# Side-chain substitutions in a minibinder against the glycerol-3-phosphate regulon repressor

A histidine, able both to pack like an aromatic residue and to form hydrogen bonds, stands on a loop of the glycerol-3-phosphate regulon repressor from Pseudomonadota, beside a largely hydrophobic surface. An 81-residue, three-helix minibinder is modelled against this site. All structures and binding effects described here are predictions, and experiments might show otherwise.

Target sequence, possibly a single domain: MKAGDAIVLDAGTTMIELARQITHLPLRVITSDLHIALFLSEFKQIEVTIIGGRIDDSSQSCIGDHGRRLLQTIWPDLAFVSCNGWDLEKGITAPTEEKAALKRDLMANARRRILLADSSKYGAWSLFNIAPLASLTDIVTDAHLPDKTREALETLSPQLIIAD

Starting binder: QLSRKQLRFLRAASAIIFRTIDYDDDNEELEEAFEEIVDARAEAAENPGGGGSSVAEAAEKAEAKFNEKMERYEERRRRRQ

Co-folded model of the target and the binder:
């Protein structure tokens, strides 16, 4: 194991696909997603910790206070989260309170707090706030973000990373 | 099946992960090998039905190359410590 190797992966299809790209790296992965945990557990260079708790049926990931208590005791190097919508004013949001609370805690103690969100979700929002954009260290998005929006985001503290 | 745009998105995220790991010294050779894996997997995902077997072989070869370089890197690191 190496310094800088502890990462948190949020639940979701984007995070599953990210997991497939990193299978050959020596990592300690912490995740609430059952599919990610099972998939990565087969790679000898990867140590997996599943954040347990009640399984959310729609995402097949663990939610609730048990996982949140675990997250409060660790200091990851990276936390990657996704969202249902992201917006300059409303921040990042999720459709249920339990999902928002877990995602907030996934990031809370991480050195880098990284949003992975495509531009099509910009300007959309769900009922529950996860975090303001300024609380993130990085935002990874795509090149279809309108110029005016990109310029506004570049004035915020997070590093904006445009994948092209 | 992922679009080319989605794969570029994931490539950026995976590069952050790779670069955050502390390798203690020059990791340029490892980074090149890592990028070869990402590129090979991107090509396979873009053309799942087309050149599938040769593209899958390229991804497997790139991964084997990375594992070999990682083993040599770890051996050099142990000797220094």
């Amino acid at each position: 194991m190496k310094a800088g190797d502890a990462i948190v992966l949020d639940a979701g299809t984007t995070m599953i696909e990210l997991a497939r790209q990193i299978t050959h790296l020596p990592l300690r992965v912490i995740t609430s997603d059952l599919h990610i945990a099972l998939f990565l557990s087969e790679f000898k260079q990867i140590e997996v910790t599943i954040i347990g708790g009640r399984i959310d049926d729609s995402s097949q990931s663990c939610i609730g206070d048990h996982g949140r208590r675990l997250l409060q005791t660790i200091w990851p190097d990276l936390a990657f989260v996704s969202c249902n919508g992201w917006d300059l004013e409303k921040g990042i949001t999720a459709p249920t309170e339990e999902k928002a609370a877990l995602k907030r805690d996934l990031m809370a103690n991480a050195r880098r707090r990284i949003l992975l969100a495509d531009s099509s979700k910009y300007g959309a929002w769900s009922l529950f706030n996860i975090a303001p954009l300024a609380s993130l260290t990085d935002i990874v998005t795509d090149a279809h973000l309108p110029d005016k929006t990109r310029e506004a985001l570049e004035t915020l503290s997070p590093q904006l990373i445009i994948a092209d | 099946q992922l679009s080319r745009k989605q794969l570029r998105f994931l490539r950026a995220a995976s590069a952050i992960i790779f670069r955050t790991i502390d390798y203690d010294d020059d990791n340029e050779e490892l980074e090149e090998a890592f990028e070869e894996i990402v590129d090979a997997r991107a090509e396979a995902a873009e053309n799942p039905g087309g050149g599938g077997s040769s593209v899958a072989e390229a991804a497997e070869k790139a991964e084997a190359k990375f594992n070999e370089k990682m083993e040599r890197y770890e051996e050099r690191r142990r000797r220094r410590q």

The binder's first helix lies across target Leu18, Leu78, Phe80 and Leu116. Its second and third helices meet the loop bearing the histidine, His24, and its neighbour Leu25. Each variant is built on and compared with the working design, the best obtained up to that point. Substitutions always refer to the binder.

## p.Phe66Tyr

With p.Phe66Tyr in the third helix, predicted binding is essentially unchanged. Phenylalanine packs against target His24 and Leu25. Tyrosine keeps the His24 contact and hydrogen-bonds to that residue's backbone, but leaves Leu25. The polar gain may simply offset the nonpolar loss, and Phe66 stays.

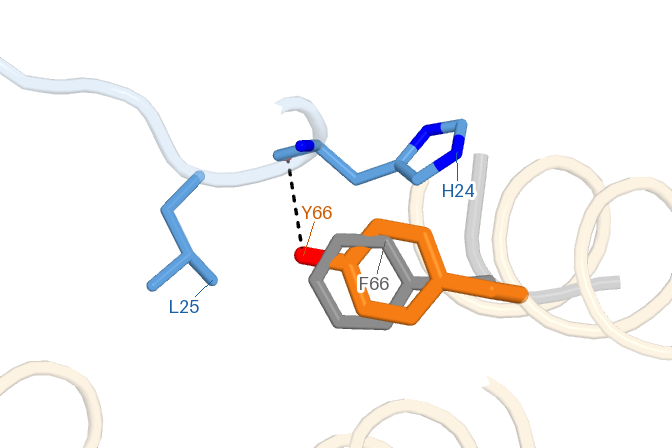
The p.Phe66Tyr substitution beside target His24 and Leu25, with the old side chain in gray, the new in orange and target residues in blue. Each close-up shows one of several predicted models, with close polar atoms joined by dashes; the discussion ignores those that don't recur across predictions.

## p.Asp22Val

The loop substitution p.Asp22Val makes no appreciable difference to predicted binding. Aspartate only grazes target Lys2 and Ala3, and valine has no lasting partner, so this side chain seems to contribute little. Although binder Arg41 gains a hydrogen bond to target His24, the variant is not retained.

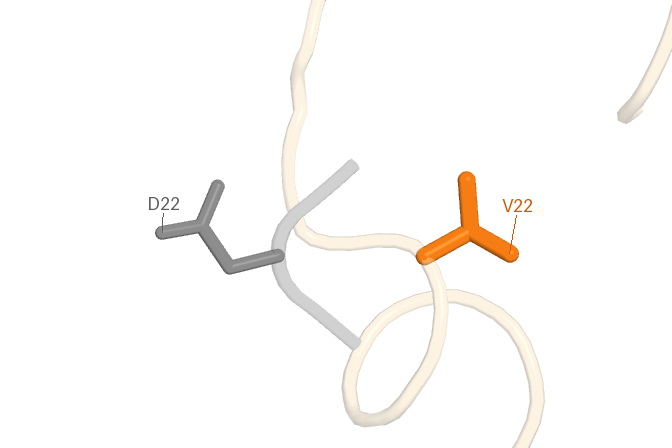
The p.Asp22Val substitution, with the old binder laid onto the new pose and no target residue near enough to draw.

## p.Ala13Pro

The p.Ala13Pro variant is predicted to bind far worse. Alanine sits within the first helix against target Leu18 and Leu116; with proline, no reliable bound arrangement emerges. Proline lacks the amide hydrogen needed for helical hydrogen bonding and probably distorts the helix that covers the hydrophobic surface. Ala13 is kept.

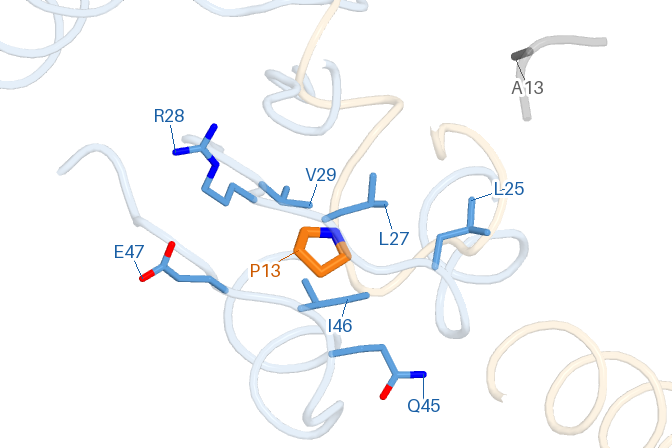
The p.Ala13Pro variant laid onto the earlier design's pose, with target Leu25, Leu27, Arg28, Val29, Gln45, Ile46 and Glu47.

## p.Phe34Ile + p.Phe66Thr

Predicted binding is weaker with p.Phe34Ile + p.Phe66Thr. The original rings, on the second and third helices, both rest on target His24 and Leu25, whereas the variant cannot be placed with confidence. Smaller, β-branched side chains plausibly leave this loop poorly covered, though the pair alone cannot apportion the loss. Neither is adopted.

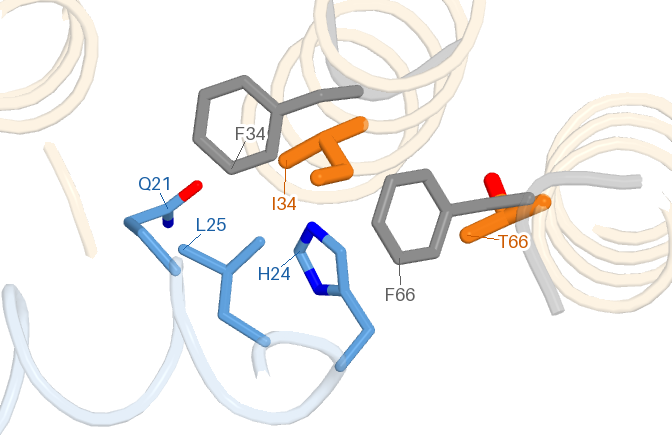
The p.Phe34Ile + p.Phe66Thr variant laid onto the earlier design's pose, near target Gln21, His24 and Leu25.

## p.Phe18Tyr

In the first helix, p.Phe18Tyr is computed to be unfavorable. Tyrosine preserves the packing on target Leu25 and adds a hydrogen bond to the backbone of target Gln21. However, binder Arg41 loses its bond to the target Arg20 backbone, and binder Phe66 and Met70 leave target Leu25 and Pro26, respectively. Accommodating the hydroxyl may displace these neighbours at a cost that new contacts do not repay. Phe18 remains.

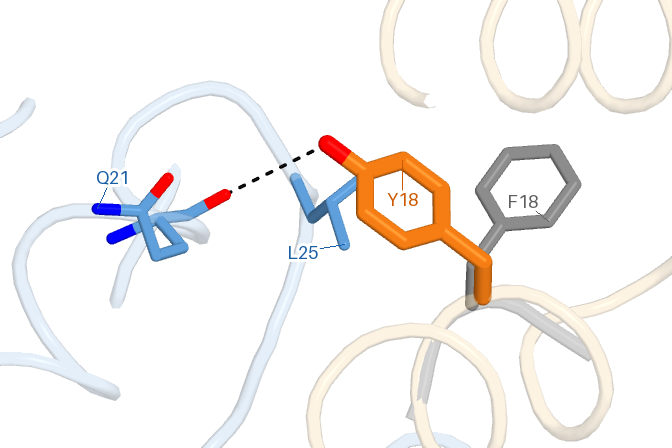
The p.Phe18Tyr substitution with target Gln21 and Leu25.

## p.Phe34Ile

On its own, p.Phe34Ile reduces predicted binding. Isoleucine still touches target Leu25 but no longer reaches His24, suggesting that the broad ring is useful for spanning this loop. This substitution could therefore explain at least part of the earlier double variant's loss, and it is discarded.

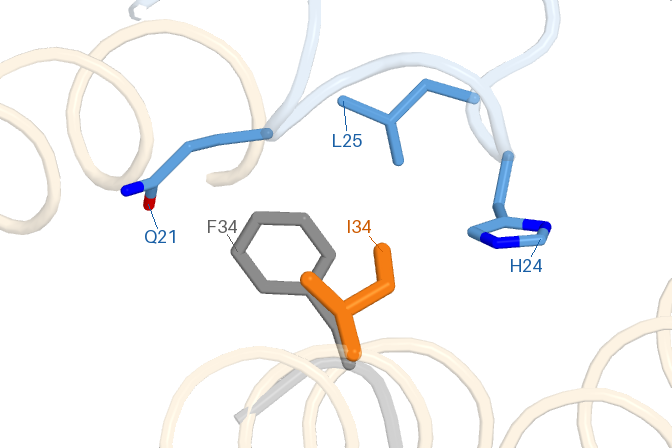
The p.Phe34Ile substitution with target Gln21, His24 and Leu25.

## p.Ile17Met

Predicted binding stays about level with p.Ile17Met. From the first helix, isoleucine contacts target Ile7, Leu18, Ile22, Leu27, Leu78 and Phe80; methionine holds only Ile22 and Phe80. New packing elsewhere, including binder Leu10 on target Gln21 and binder Arg8 on target Ala163, may compensate. The working design keeps Ile17.

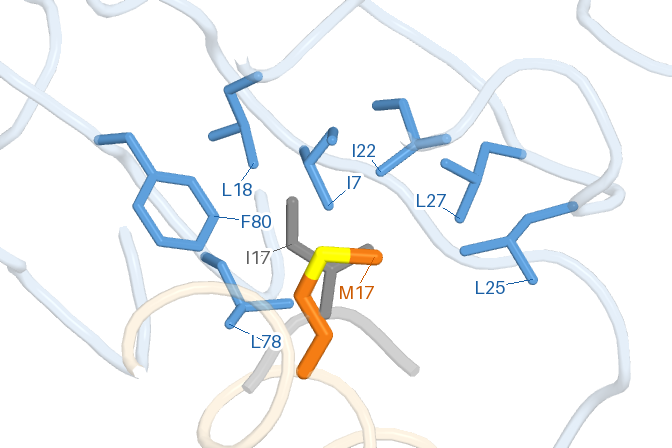
The p.Ile17Met substitution among target Ile7, Leu18, Ile22, Leu25, Leu27, Leu78 and Phe80.

## p.Phe9Met

The p.Phe9Met variant is predicted to bind better. Phenylalanine, early in the first helix, packs against target Leu116, Ala117, Val140, Thr141 and Ala163. Methionine retains all of these and extends to Asp118 and Asp142, while binder Ala13 gains target Phe80. A flexible nonpolar chain probably follows this surface more closely than a rigid ring and lets the helix settle. This variant becomes the working design.

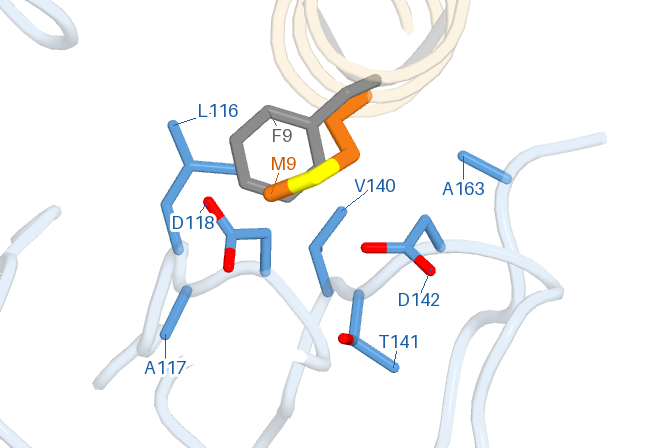
The p.Phe9Met substitution with target Leu116, Ala117, Asp118, Val140, Thr141, Asp142 and Ala163.

## p.Ile21Leu + p.Tyr23Arg

Together, p.Ile21Leu + p.Tyr23Arg weaken predicted binding. Both lie in the loop after the first helix. Leucine keeps isoleucine's contacts with target Asp5, Leu25 and Pro26 but loses Lys2 and Leu27. Where tyrosine merely brushes target Leu25, arginine brings a positive charge near target Arg111. The backbone hydrogen bond between binder Asp22 and target Ala3 also disappears. Repulsion is a plausible cause, although the two effects are not separated, and the pair is dropped.

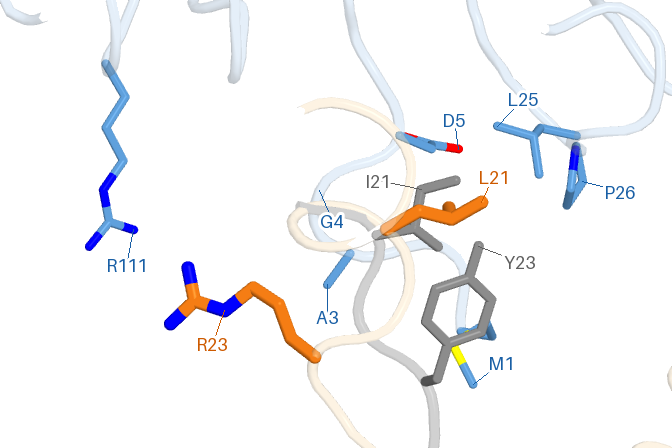
The p.Ile21Leu + p.Tyr23Arg variant with target Met1, Ala3, Gly4, Asp5, Leu25, Pro26 and Arg111.

## p.Phe18Leu

Predicted binding is reduced by p.Phe18Leu. The ring packs on target Leu25, which the smaller leucine scarcely reaches, and binder Asp22 loses its hold on target Ala3. Hydrophobic character alone appears insufficient here without the size and shape of the ring. Phe18 is retained.

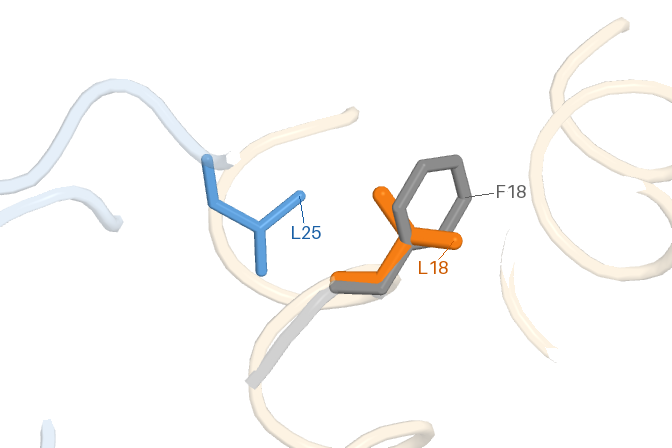
The p.Phe18Leu substitution beside target Leu25.

## p.Ile37Ser + p.Val38Tyr

The second-helix pair p.Ile37Ser + p.Val38Tyr is computed to be roughly neutral. Isoleucine packs on target His24 and valine skims target Gln21, but neither replacement engages the target steadily. Binder Arg41 also loses hydrogen bonds to target Arg20 and Thr23. The contacts do not explain why these losses cost so little. The working design stands.

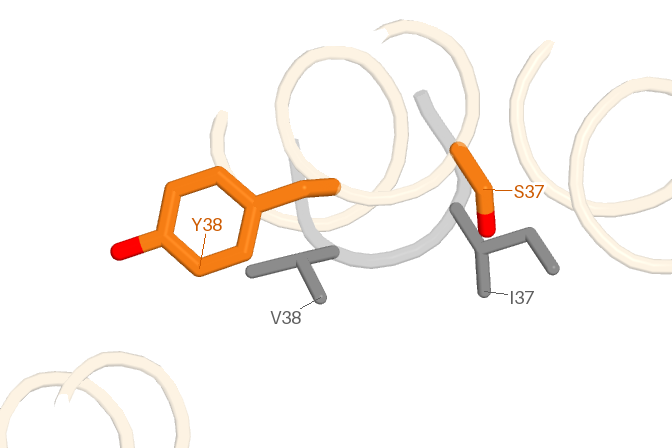
The p.Ile37Ser + p.Val38Tyr variant, with the old binder laid onto the new pose and no target residue within drawing range.

## p.Thr20Tyr + p.Arg41Gln

Combining p.Thr20Tyr + p.Arg41Gln gives weaker predicted binding. At the end of the first helix, tyrosine adds target Asp77 and Arg112 to threonine's contacts with Gly4 and Leu78, but binder Ile16 and Ile17 lose Leu78. In the second helix, glutamine keeps arginine's hydrogen bond to the target Arg20 backbone and forfeits those to Thr23 and His24. Crowding by the ring, the shorter reach of glutamine, or both could be responsible. Neither substitution goes forward.

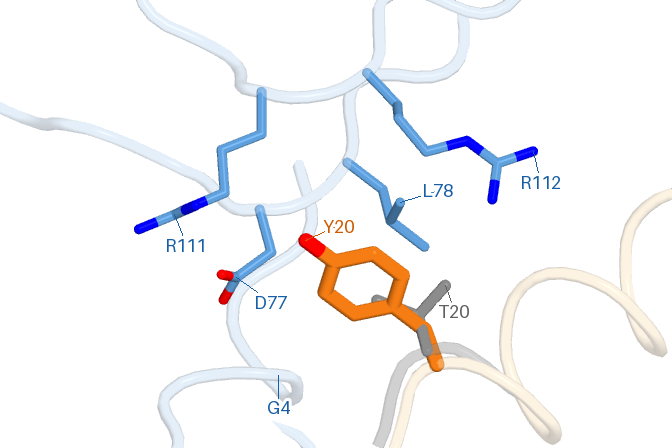
The p.Thr20Tyr substitution with target Gly4, Asp77, Leu78, Arg111 and Arg112.

## p.Ile21Leu + p.Ala42Leu

Predicted binding is improved by p.Ile21Leu + p.Ala42Leu. Binder Leu21 gives up target Pro26 but keeps Lys2, Asp5, Leu25 and Leu27. The backbones of binder Leu21 and Asp22 now hydrogen-bond to target Lys2, replacing the bond from Asp22 to Ala3. In the second helix, Leu42 reaches target Gln21, where alanine has no steady contact. Either the rearranged loop or the added packing may supply the gain, and both substitutions enter the working design. Leucine at position 21 is evidently acceptable here, which casts more suspicion on Arg23 in the earlier pair.

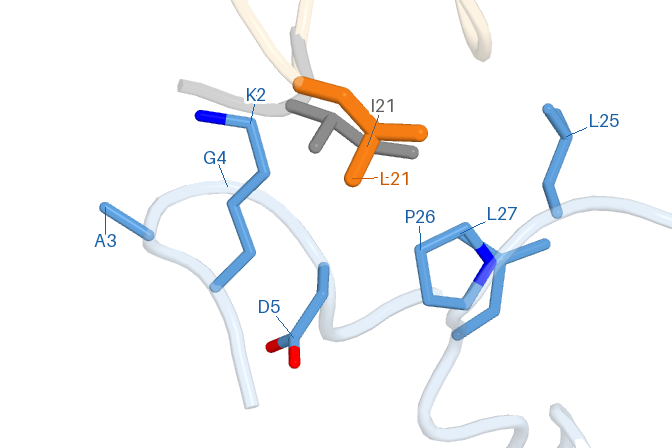
The p.Ile21Leu substitution with target Lys2, Ala3, Gly4, Asp5, Leu25, Pro26 and Leu27.

## p.Phe18Met

With p.Phe18Met, the binder is predicted to bind worse. Methionine still packs on target Leu25, but the backbone bonds from binder Leu21 and Asp22 to target Lys2 vanish, and Asp22 returns to Ala3. Taken with the tyrosine and leucine variants, this suggests that a plain phenyl ring best supports the surrounding interface. Phe18 stays in place.

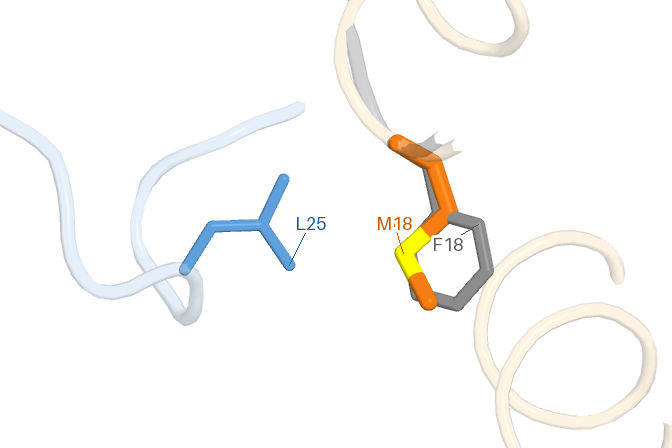
The p.Phe18Met substitution beside target Leu25.

## p.Tyr23Phe

The loop substitution p.Tyr23Phe is computed to be favorable. Tyrosine lies against target Lys2, whereas phenylalanine packs on target Pro26. Binder Leu21 also trades Lys2 for Pro26, binder Thr20 hydrogen-bonds to the target Gly4 backbone, and binder Phe34 gains target Ile22. Removing the hydroxyl probably lets the ring settle on the nonpolar proline, drawing the loop with it. The substitution is carried forward.

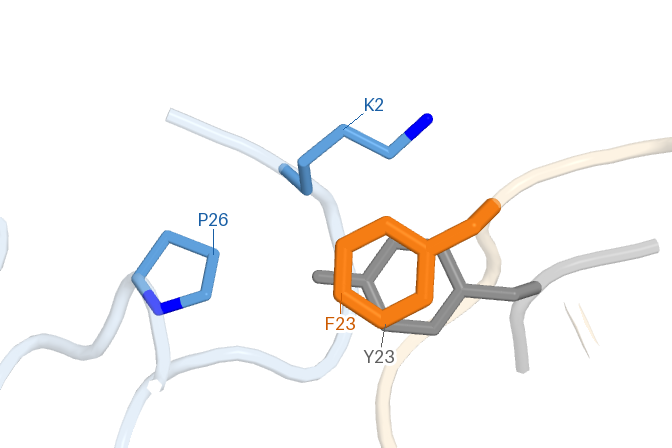
The p.Tyr23Phe substitution with target Lys2 and Pro26.

## The resulting design

The best design overall carries p.Phe9Met + p.Ile21Leu + p.Tyr23Phe + p.Ala42Leu. It is predicted to bind far better than the starting binder, with a confidently modelled interface.

Final binder: QLSRKQLRMLRAASAIIFRTLDFDDDNEELEEAFEEIVDARLEAAENPGGGGSSVAEAAEKAEAKFNEKMERYEERRRRRQ

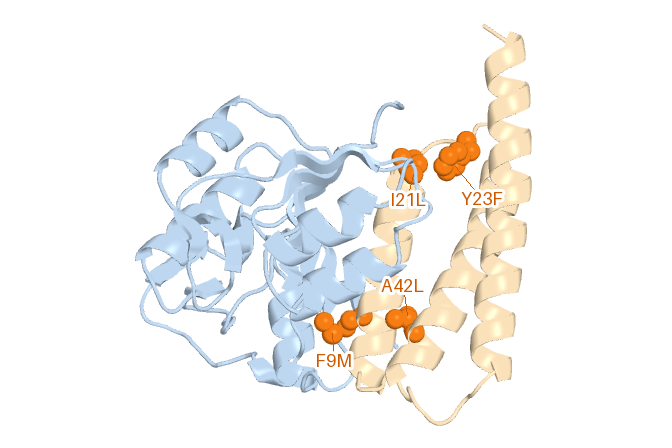
The final complex, with the target in pale blue, the binder in pale orange and side chains that differ from the start as orange spheres.

## What the predictions favor

The predictions favor an intact first helix presenting nonpolar side chains. Flexible methionine suits binder position 9, against target Leu116, Val140 and Ala163. Alanine fits at 13, over target Leu18 and Leu116, and isoleucine or methionine serves at 17, against target Ile22 and Phe80.

Around target His24, Leu25 and Pro26, aromatic rings are preferred: phenylalanine at binder positions 18, 23 and 34, and phenylalanine or tyrosine at 66. Leucines at 21 and 42 are supported only as a pair. Binder positions 22, 37 and 38 appear comparatively tolerant.

The models argue against proline at 13, against tyrosine, leucine or methionine at 18, and against isoleucine at 34. More tentatively, since these come from paired substitutions, they discourage a positive charge at 23 near target Arg111, and a bulky residue at 20 combined with the loss of binder Arg41.